Substitutions in a nanobody directed at a FeoA-like protein

A loop methionine, flanked by an isoleucine and a proline, lay at the heart of the binding site on the target, a ferrous iron transporter FeoA-like domain-containing protein from a Planctomycetaceae bacterium. The binder was a 123-residue nanobody (VHH). All complexes were modeled, and all binding outcomes were predictions rather than measurements.

Target sequence: MPVSDQLKPEDNIMPAPLSTFRSGQVVCESLTGEGPEVVRLKRMGICSGRRIDVIQTGDPMILGVVGTRLGISRKLASRVLVSLAETTATDPPPQ

Starting nanobody: QVQLQESGGGLVQPGGSLRLSCAASGFTIRDNLMNWVRQAPGEGREWVSSIFGDEDIEYYADSVKGRFTIARDNVKNTLYLLMDSLKSDDTAVYYCARVPGDGDNRPRYVDSWGQGTQVTVSS

Co-folded model of the target and the binder:
């Protein structure tokens, strides 16, 4: 077990594909892939640094982006890598 | 018992290349979100790259896009990071990290880290 200056809770949290999130606020870290799918995401306002509210998981997923609700396919969402926004990093698991 | 073991680090000149390996045992890398994470001296850990899903979807931090390539060999159960066009800013200990492929989507926690392999980019 590495003995650095103690792992902080955020050190154990990795970005993950948007398609794997059920709810909460996330921040777009990057987009992956090429061609029309990435162009569509950027046109929807999804780009590095963008805060995204995952309103409802599923296919389509329902997102909030800059005060607008958007439906996107799970496949398209898999092209978006996100990290948890600071306020959602402490959300408890669903019961 | 889940284990991750990194290798392939070393001293390299700016503009050079290295290939890191992470041998995994006790689980199947195909079923998990696999990550490379680095830690430079005096800094926190920085996510570098991930690979996920049956289609091997690759994800990269902006700082490494176009220079680094993540790959996995599901037969050897080994994760790779091919690093090209290395810069001094890439100097760090590189860790392999597993996030289970569970679909609950709560905070995405690393549950296993390797010991790390040192990469030093110096002229």
């Amino acid at each position: 077990m590495p003995v650095s200056d103690q792992l902080k809770p955020e050190d154990n949290i990795m970005p993950a594909p948007l398609s794997t999130f059920r709810s909460g606020q996330v921040v777009c870290e990057s987009l992956t892939g090429e061609g029309p799918e990435v162009v569509r995401l950027k046109r929807m306002g999804i780009c590095s640094g963008r805060r995204i509210d995952v309103i409802q998981t599923g296919d389509p997923m329902i997102l909030g982006v800059v005060g607008t609700r958007l439906g996107i396919s799970r496949k398209l969402a898999s092209r978006v890598l996100v990290s948890l926004a600071e306020t959602t990093a402490t959300d408890p698991p669903p019961q | 018992q889940v284990q991750l073991q990194e290798s392939g680090g070393g001293l390299v000149q700016p503009g050079g290349s290295l290939r890191l390996s992470c041998a995994a045992s006790g689980f199947t890398i195909r079923d998990n979100l696999m990550n490379w994470v680095r830690q430079a001296p005096g800094e926190g850990r920085e996510w570098v790259s991930s690979i996920f899903g049956d289609e091997d979807i690759e994800y990269y931090a902006d700082s490494v896009k176009g220079r680094f390539t993540i790959a996995r060999d599901n037969v050897k159960n080994t994760l790779y990071l091919l690093m090209d066009s290395l810069k001094s800013d890439d100097t760090a200990v590189y860790y392999c990290a597993r996030v289970p492929g569970d679909g609950d989507n709560r905070p995405r926690y690393v549950d296993s880290w390797g010991q790390g392999t040192q990469v030093t980019v110096s002229s």

Numbering ran sequentially along each chain, and residues belong to the nanobody unless assigned to the target. In the starting complex, CDR3 formed backbone hydrogen bonds with target Asn12 and Met14, while the CDR2 rings Phe52 and Tyr59 met target Pro17. Each candidate was built from, and compared with, the working design, meaning the best one so far.

(1) Phenylalanine in place of Arg106 and aspartate in place of Arg108, both in CDR3, were predicted to weaken binding. Arg106 had lacked a stable partner, but Arg108 had bonded backbone to backbone with target Met14 and rested against target Ala16 and Phe21. The candidate could not be placed reliably on the target. A short, charged aspartate may have suited that nonpolar patch poorly, although neither substitution was tested alone.

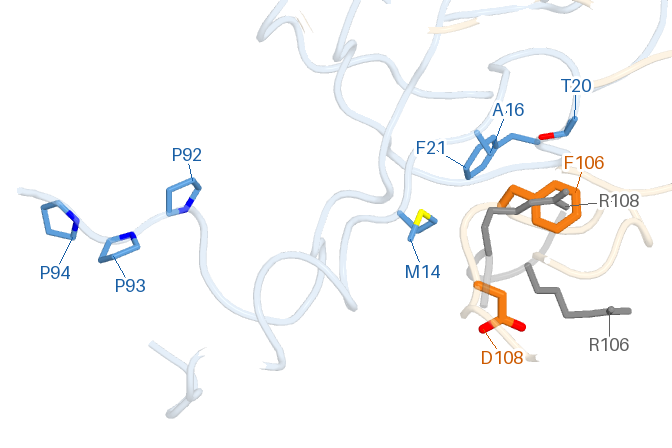
Aspartate in place of Arg108 and phenylalanine in place of Arg106, with old side chains gray, new ones orange and target residues, including Met14, Ala16 and Phe21, blue. In every panel, a dashed line is a polar contact in that particular model; a bond that most other predictions lack is treated as absent in the text.

(2) In silico, valine in place of Gly101 raised predicted affinity for the target. This CDR3 glycine had made no lasting contact, whereas valine reached target Thr20, and framework Trp113 also settled against target Asn12. The small branched side chain plausibly covered surface that glycine had left open. Val101 entered the working design.

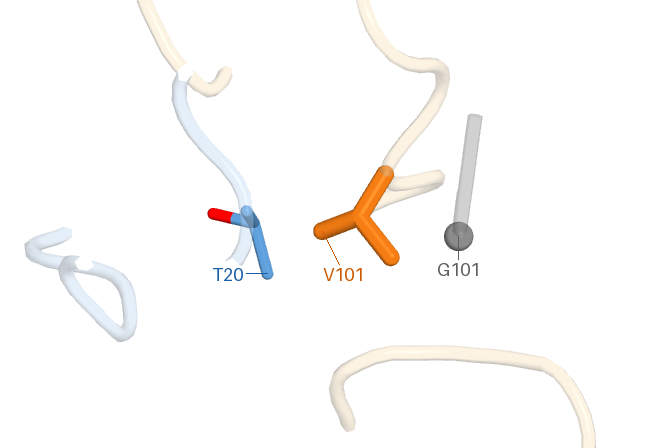
Valine in place of Gly101 beside target Thr20, with the previous binder overlaid on the new pose.

(3) Serine in place of both Phe52 and Tyr59 seemed to hurt predicted binding severely. In CDR2, Phe52 had covered target Pro17 and Thr20. Tyr59 had lain against target Pro17, Thr32 and Leu81 while hydrogen bonding to the backbone of target Ser78. No dependable binding arrangement emerged with the serines, which were probably too small and polar to replace the rings.

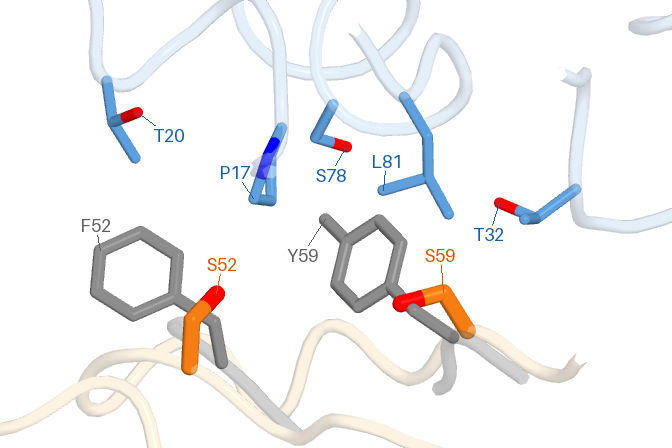
Serine in place of Phe52 and Tyr59, with target Pro17, Thr20, Thr32, Ser78 and Leu81.

(4) With leucine in place of Phe52, the modeled complex seemed more loosely bound. Leucine still met target Pro17 but no longer reached target Thr20, and Trp113 lost its packing against target Asn12. Nonpolar character alone was apparently insufficient here, as the broader ring had spanned both the proline and the threonine.

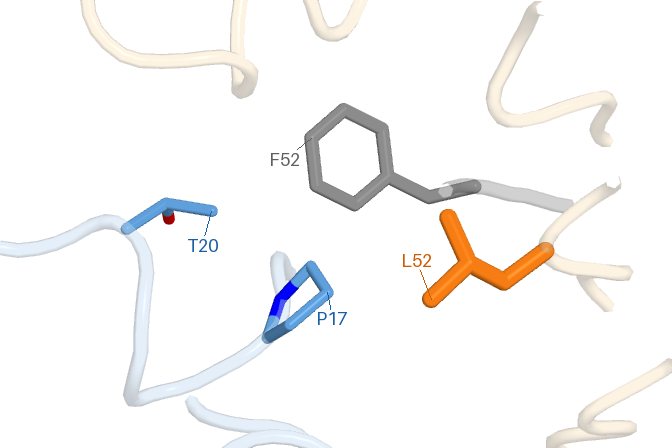
Leucine in place of Phe52, with target Pro17 and Thr20.

(5) For the candidate with glycine in place of Arg108 and arginine in place of Tyr109, predicted affinity rose far above that of the working design. Gly108 kept the backbone bond to target Met14 while giving up contact with target Ala16, Thr20 and Phe21. Arg109 lay against target Ile13, as the tyrosine had. Elsewhere, Glu55 gained salt bridges to target Lys75 and Arg79, Arg45 gained a hydrogen bond to target Asn12, and Val99 drew back from target Met14. A flexible glycine may have let the nanobody seat better, but the substitutions could not be credited separately. Both were carried forward.

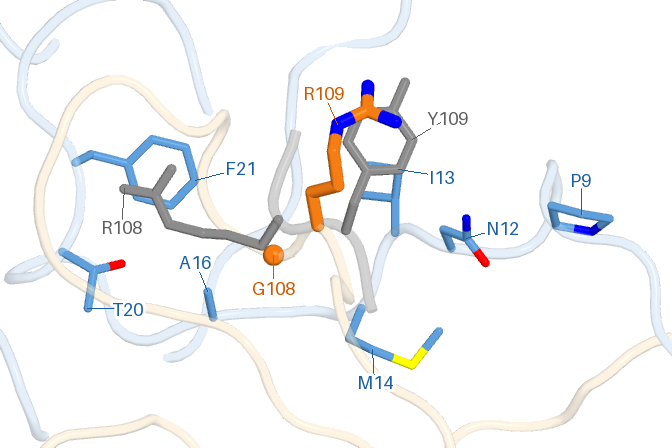
Glycine in place of Arg108 and arginine in place of Tyr109, with target residues including Asn12, Ile13, Met14 and Phe21.

(6) Valine in place of both Tyr59 and Gly108 was expected to weaken binding greatly. The model found no convincing placement for this candidate. Valine lacked the reach and hydroxyl with which Tyr59 had engaged the target, and its branching at position 108 may have strained the backbone pairing with target Met14. Either change could have been responsible.

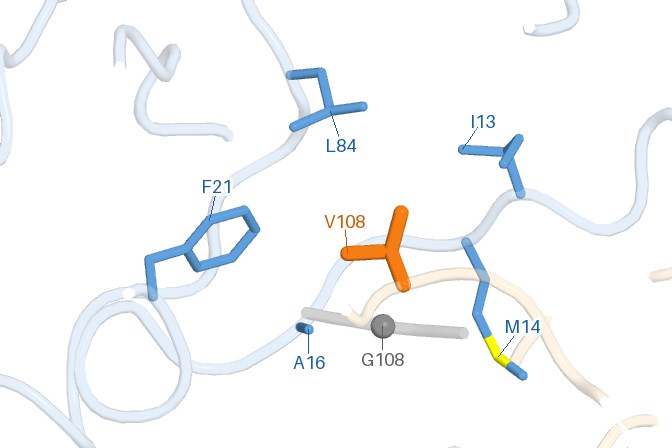
Valine in place of Gly108, with target Ile13, Met14, Ala16, Phe21 and Leu84.

(7) Glycine in place of Asp56 and threonine in place of Arg106 raised computed affinity. Position 56, in CDR2, had no regular partner before or after. Arg106 had by then come to rest on target Leu84, whereas threonine only grazed target Ile13 and Leu84, and Glu55 lost its salt bridge to target Lys75. The contacts did not explain the gain. Both substitutions joined the working design.

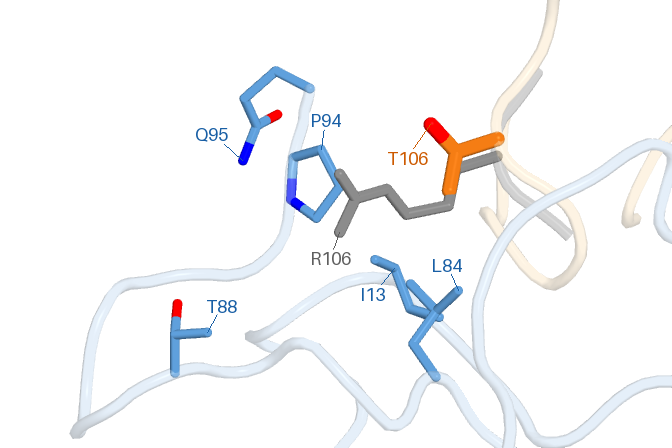
Threonine in place of Arg106, with target residues including Ile13 and Leu84.

(8) Alanine in place of Phe52 and asparagine in place of Tyr59 appeared to harm modeled binding greatly. Alanine lost hold of target Pro17 and Thr20. Asparagine hydrogen bonded to target Thr32 and the backbone of target Ser78, but did not cover target Pro17 or Leu81. The nanobody shifted, parting Val101 from target Thr20 and giving Glu58 and Asn105 new contacts. The added hydrogen bonds apparently could not make up for the lost aromatic packing.

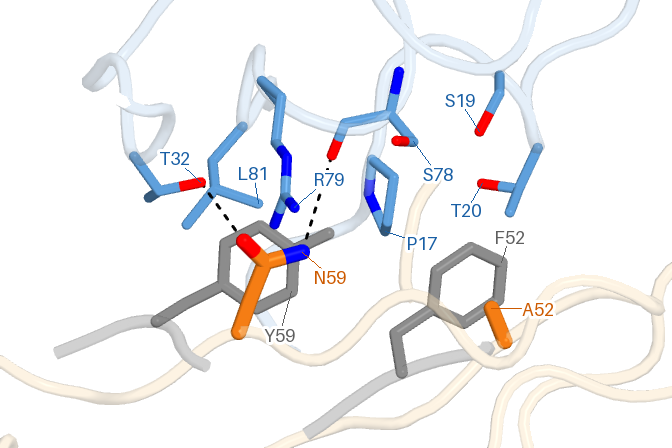
Alanine in place of Phe52 and asparagine in place of Tyr59, with target residues including Pro17, Thr20, Thr32 and Ser78.

(9) With aspartate in place of Ile57 and tyrosine in place of Asp102, the predicted complex seemed far more loosely bound. In the working design, Ile57 of CDR2 leaned on the target's helical residues Ser78 and Arg79. Aspartate traded this packing for a salt bridge to that arginine. In CDR3, Asp102 had only brushed target Arg22, and tyrosine found no consistent partner. The nanobody moved, and Val110 came away from target Met14. An exposed charge pair may have been a poor exchange for nonpolar contact.

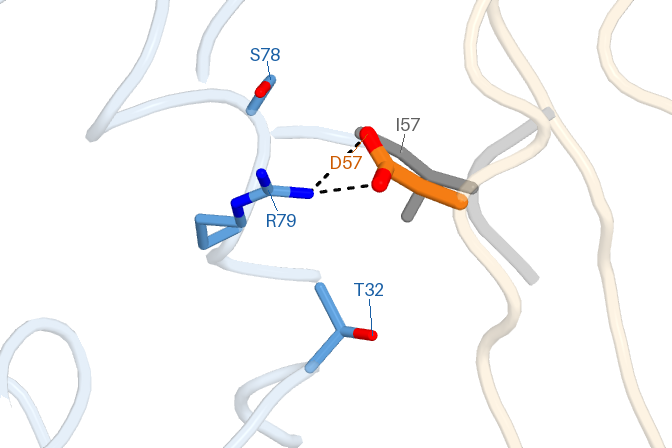
Aspartate in place of Ile57, with target Thr32, Ser78 and Arg79.

(10) For the candidate with serine in place of Ile57, expected affinity sank far below that of the working design. Serine did not maintain the contacts with target Ser78 and Arg79, and the binding orientation changed. This lone substitution suggested that nonpolar bulk at position 57 braced CDR2 against the target helix, a reading that also fitted the aspartate result.

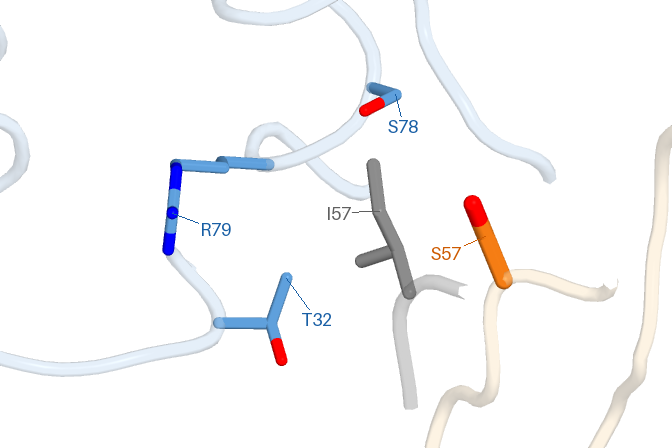
Serine in place of Ile57, with target Thr32, Ser78 and Arg79.

(11) Leucine in place of Asn35, in CDR1, was predicted to make binding weaker. Asparagine had scarcely reached target Met14. Leucine pressed against it, as did Trp113, but Val110 lost its own contact with the methionine. The extra bulk may have disturbed packing that was already well fitted.

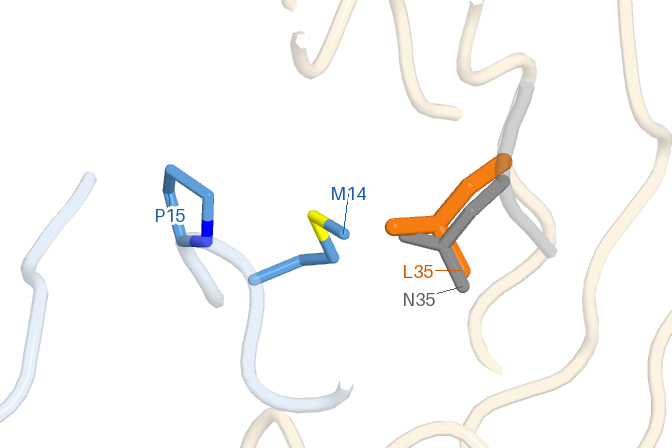
Leucine in place of Asn35, with target Met14 and Pro15.

(12) In silico, tyrosine in place of Val99 and aspartate in place of Gly108 lowered predicted affinity sharply. Where valine had only skimmed target Met14, tyrosine hydrogen bonded to its backbone and lay against both it and target Ala16. Trp113 also reached the methionine. However, the nanobody shifted, position 108 lost its backbone bond to target Met14, and Val110 lost both bonding and packing with target Asn12. Disruption of this CDR3 backbone pairing, by either substitution, probably outweighed the gains.

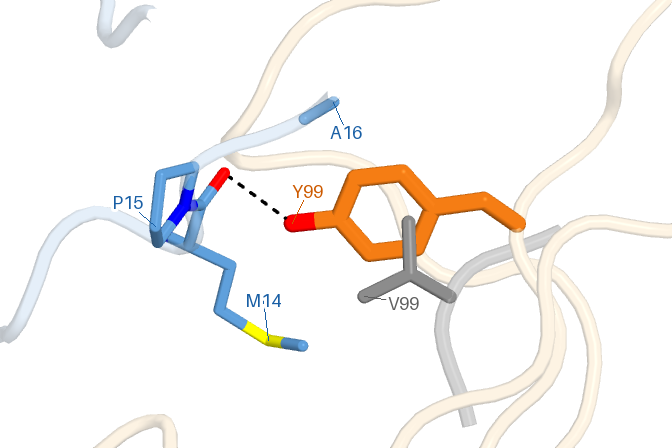
Tyrosine in place of Val99, with target Met14, Pro15 and Ala16.

(13) Threonine in place of Glu58 and alanine in place of Pro107 seemed not to matter for predicted binding. Position 58, in CDR2, bonded to target Thr32 through its backbone, which presumably explained why threonine served equally well. In CDR3, alanine met target Leu84 where proline had met target Thr20 and Phe21. Neither substitution was kept.

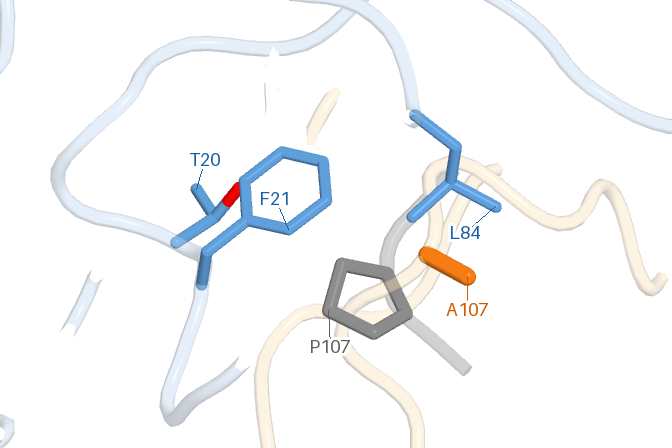
Alanine in place of Pro107, with target Thr20, Phe21 and Leu84.

(14) With serine in place of Asp102 and glutamine in place of Gly103, the modeled complex seemed just as tightly bound. Both original CDR3 residues had made only glancing contact with target Arg22. Serine lost that contact, while glutamine lay against the arginine. This part of the interface appeared to contribute little, and the working design was unchanged.

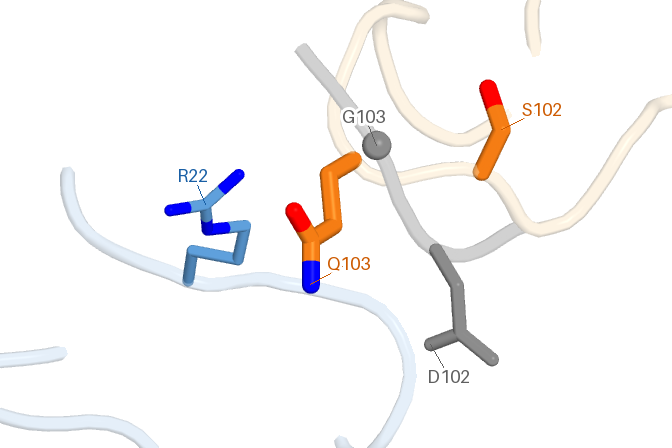
Serine in place of Asp102 and glutamine in place of Gly103, with target Arg22.

(15) For the candidate with lysine in place of Leu33 and aspartate in place of Glu55, computed affinity fell far below that of the working design. Leu33 of CDR1 had covered target Ala16 and Pro17. Lysine kept the proline contact and bonded to the backbone of target Pro15, but left the alanine. Aspartate lost the faint contact that Glu55 had made with target Lys75. Although Lys65 gained a bond to the backbone of target Leu31, Ile57 separated from target Ser78 and Arg79, and Val101 from target Thr20. A charge on the nonpolar patch may have unsettled the surrounding packing, though the lysine was not tested alone.

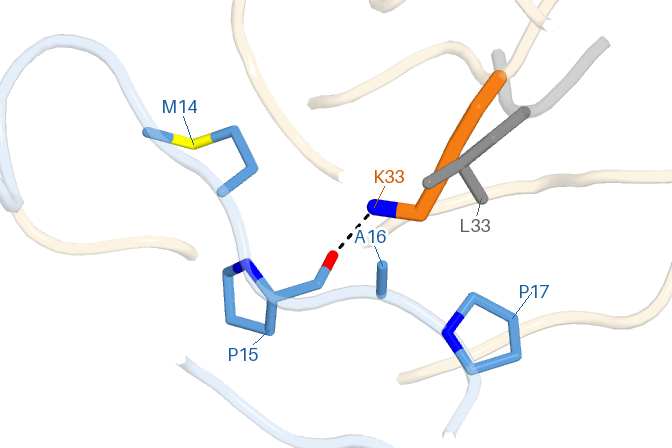
Lysine in place of Leu33, with target Met14, Pro15, Ala16 and Pro17.

(16) Threonine in place of Glu58 and valine in place of Thr106 were expected to leave binding neither stronger nor weaker. The backbone bond from position 58 to target Thr32 again survived. Valine, similar in shape to threonine, made the same marginal contact with target Ile13 and Leu84, suggesting that the hydroxyl at position 106 was dispensable. Neither change was adopted.

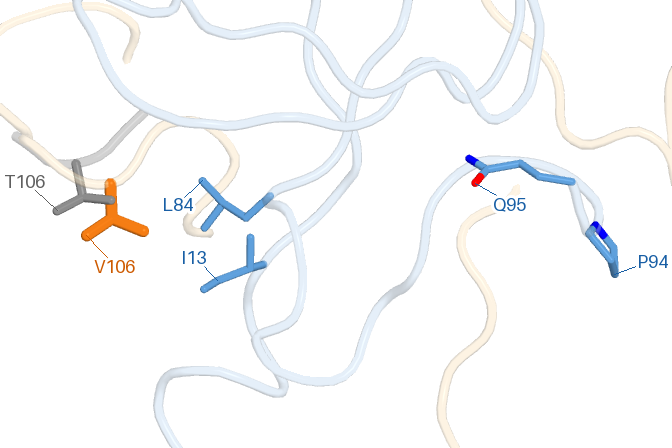
Valine in place of Thr106, with target Ile13, Leu84, Pro94 and Gln95.

(17) In silico, asparagine in place of Pro107 did not appreciably alter expected affinity. Like alanine earlier, asparagine exchanged contact with target Thr20 and Phe21 for contact with target Leu84, this time with a shift of the nanobody. The proline ring therefore seemed inessential, although it stayed in the working design.

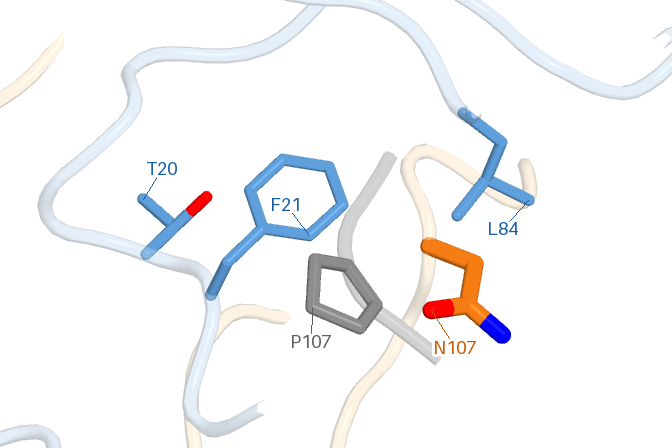
Asparagine in place of Pro107, with target Thr20, Phe21 and Leu84.

(18) Threonine in place of Tyr59 and glutamine in place of Val110 seemed to hurt predicted binding badly. Tyr59 had spanned target Pro17, Thr32 and Leu81, while Val110 had paired with the backbone of target Asn12 and nestled against target Asn12 and Met14. The new complex was too uncertain for contacts to be assigned. Polar replacements probably compromised packing in CDR2, CDR3 or both.

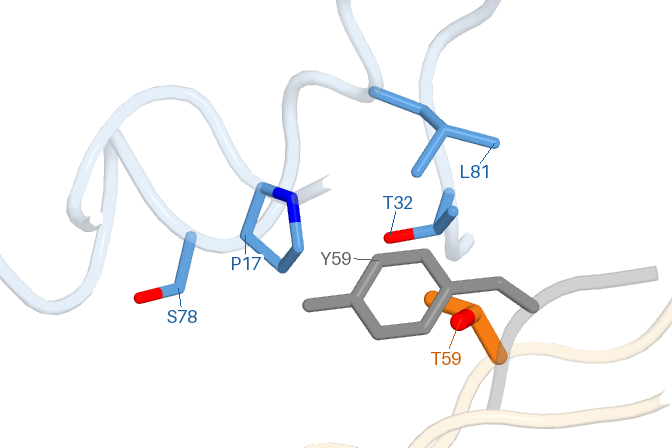
Threonine in place of Tyr59, with target Pro17, Thr32, Ser78 and Leu81.

The best design overall was candidate 7, which differed from the start by Gly56, Val101, Thr106, Gly108 and Arg109. It was predicted to bind far better than the starting nanobody, and its interface was modeled with confidence.

Final nanobody: QVQLQESGGGLVQPGGSLRLSCAASGFTIRDNLMNWVRQAPGEGREWVSSIFGDEGIEYYADSVKGRFTIARDNVKNTLYLLMDSLKSDDTAVYYCARVPVDGDNTPGRVDSWGQGTQVTVSS

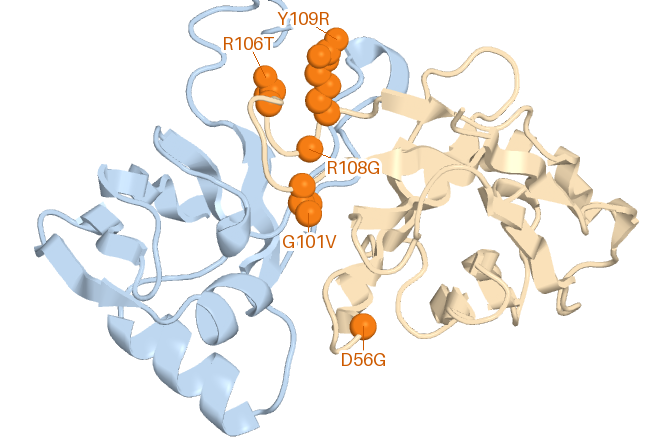
The whole final complex, with the target pale blue, the nanobody pale orange and side chains that differ from the start as orange spheres.

For this target, the predictions favored large, mostly nonpolar side chains in CDR2: phenylalanine at 52 across target Pro17 and Thr20, isoleucine at 57 against target Ser78 and Arg79, and tyrosine at 59 over target Pro17, Thr32 and Leu81. Leucine at 33 and valine at 101 extended this packing. The predictions also favored a CDR3 backbone paired with target Asn12 and Met14, with glycine at 108, arginine at 109 and valine at 110. Single substitutions supported the preferences at 52, 57 and 101, whereas the others rested on paired changes. Framework Val37 and Trp47, which were never varied, helped enclose target Met14.

Positions 58, 102, 103, 106 and 107 tolerated at least some replacements. The predictions argued against shrinking the CDR2 rings, making position 57 polar and crowding target Met14 from position 35. With less certainty, they also disfavored lysine at 33, tyrosine at 99, and aspartate or valine at 108. New hydrogen bonds or salt bridges did not rescue predicted binding when the CDR2 packing or CDR3 backbone pairing was lost.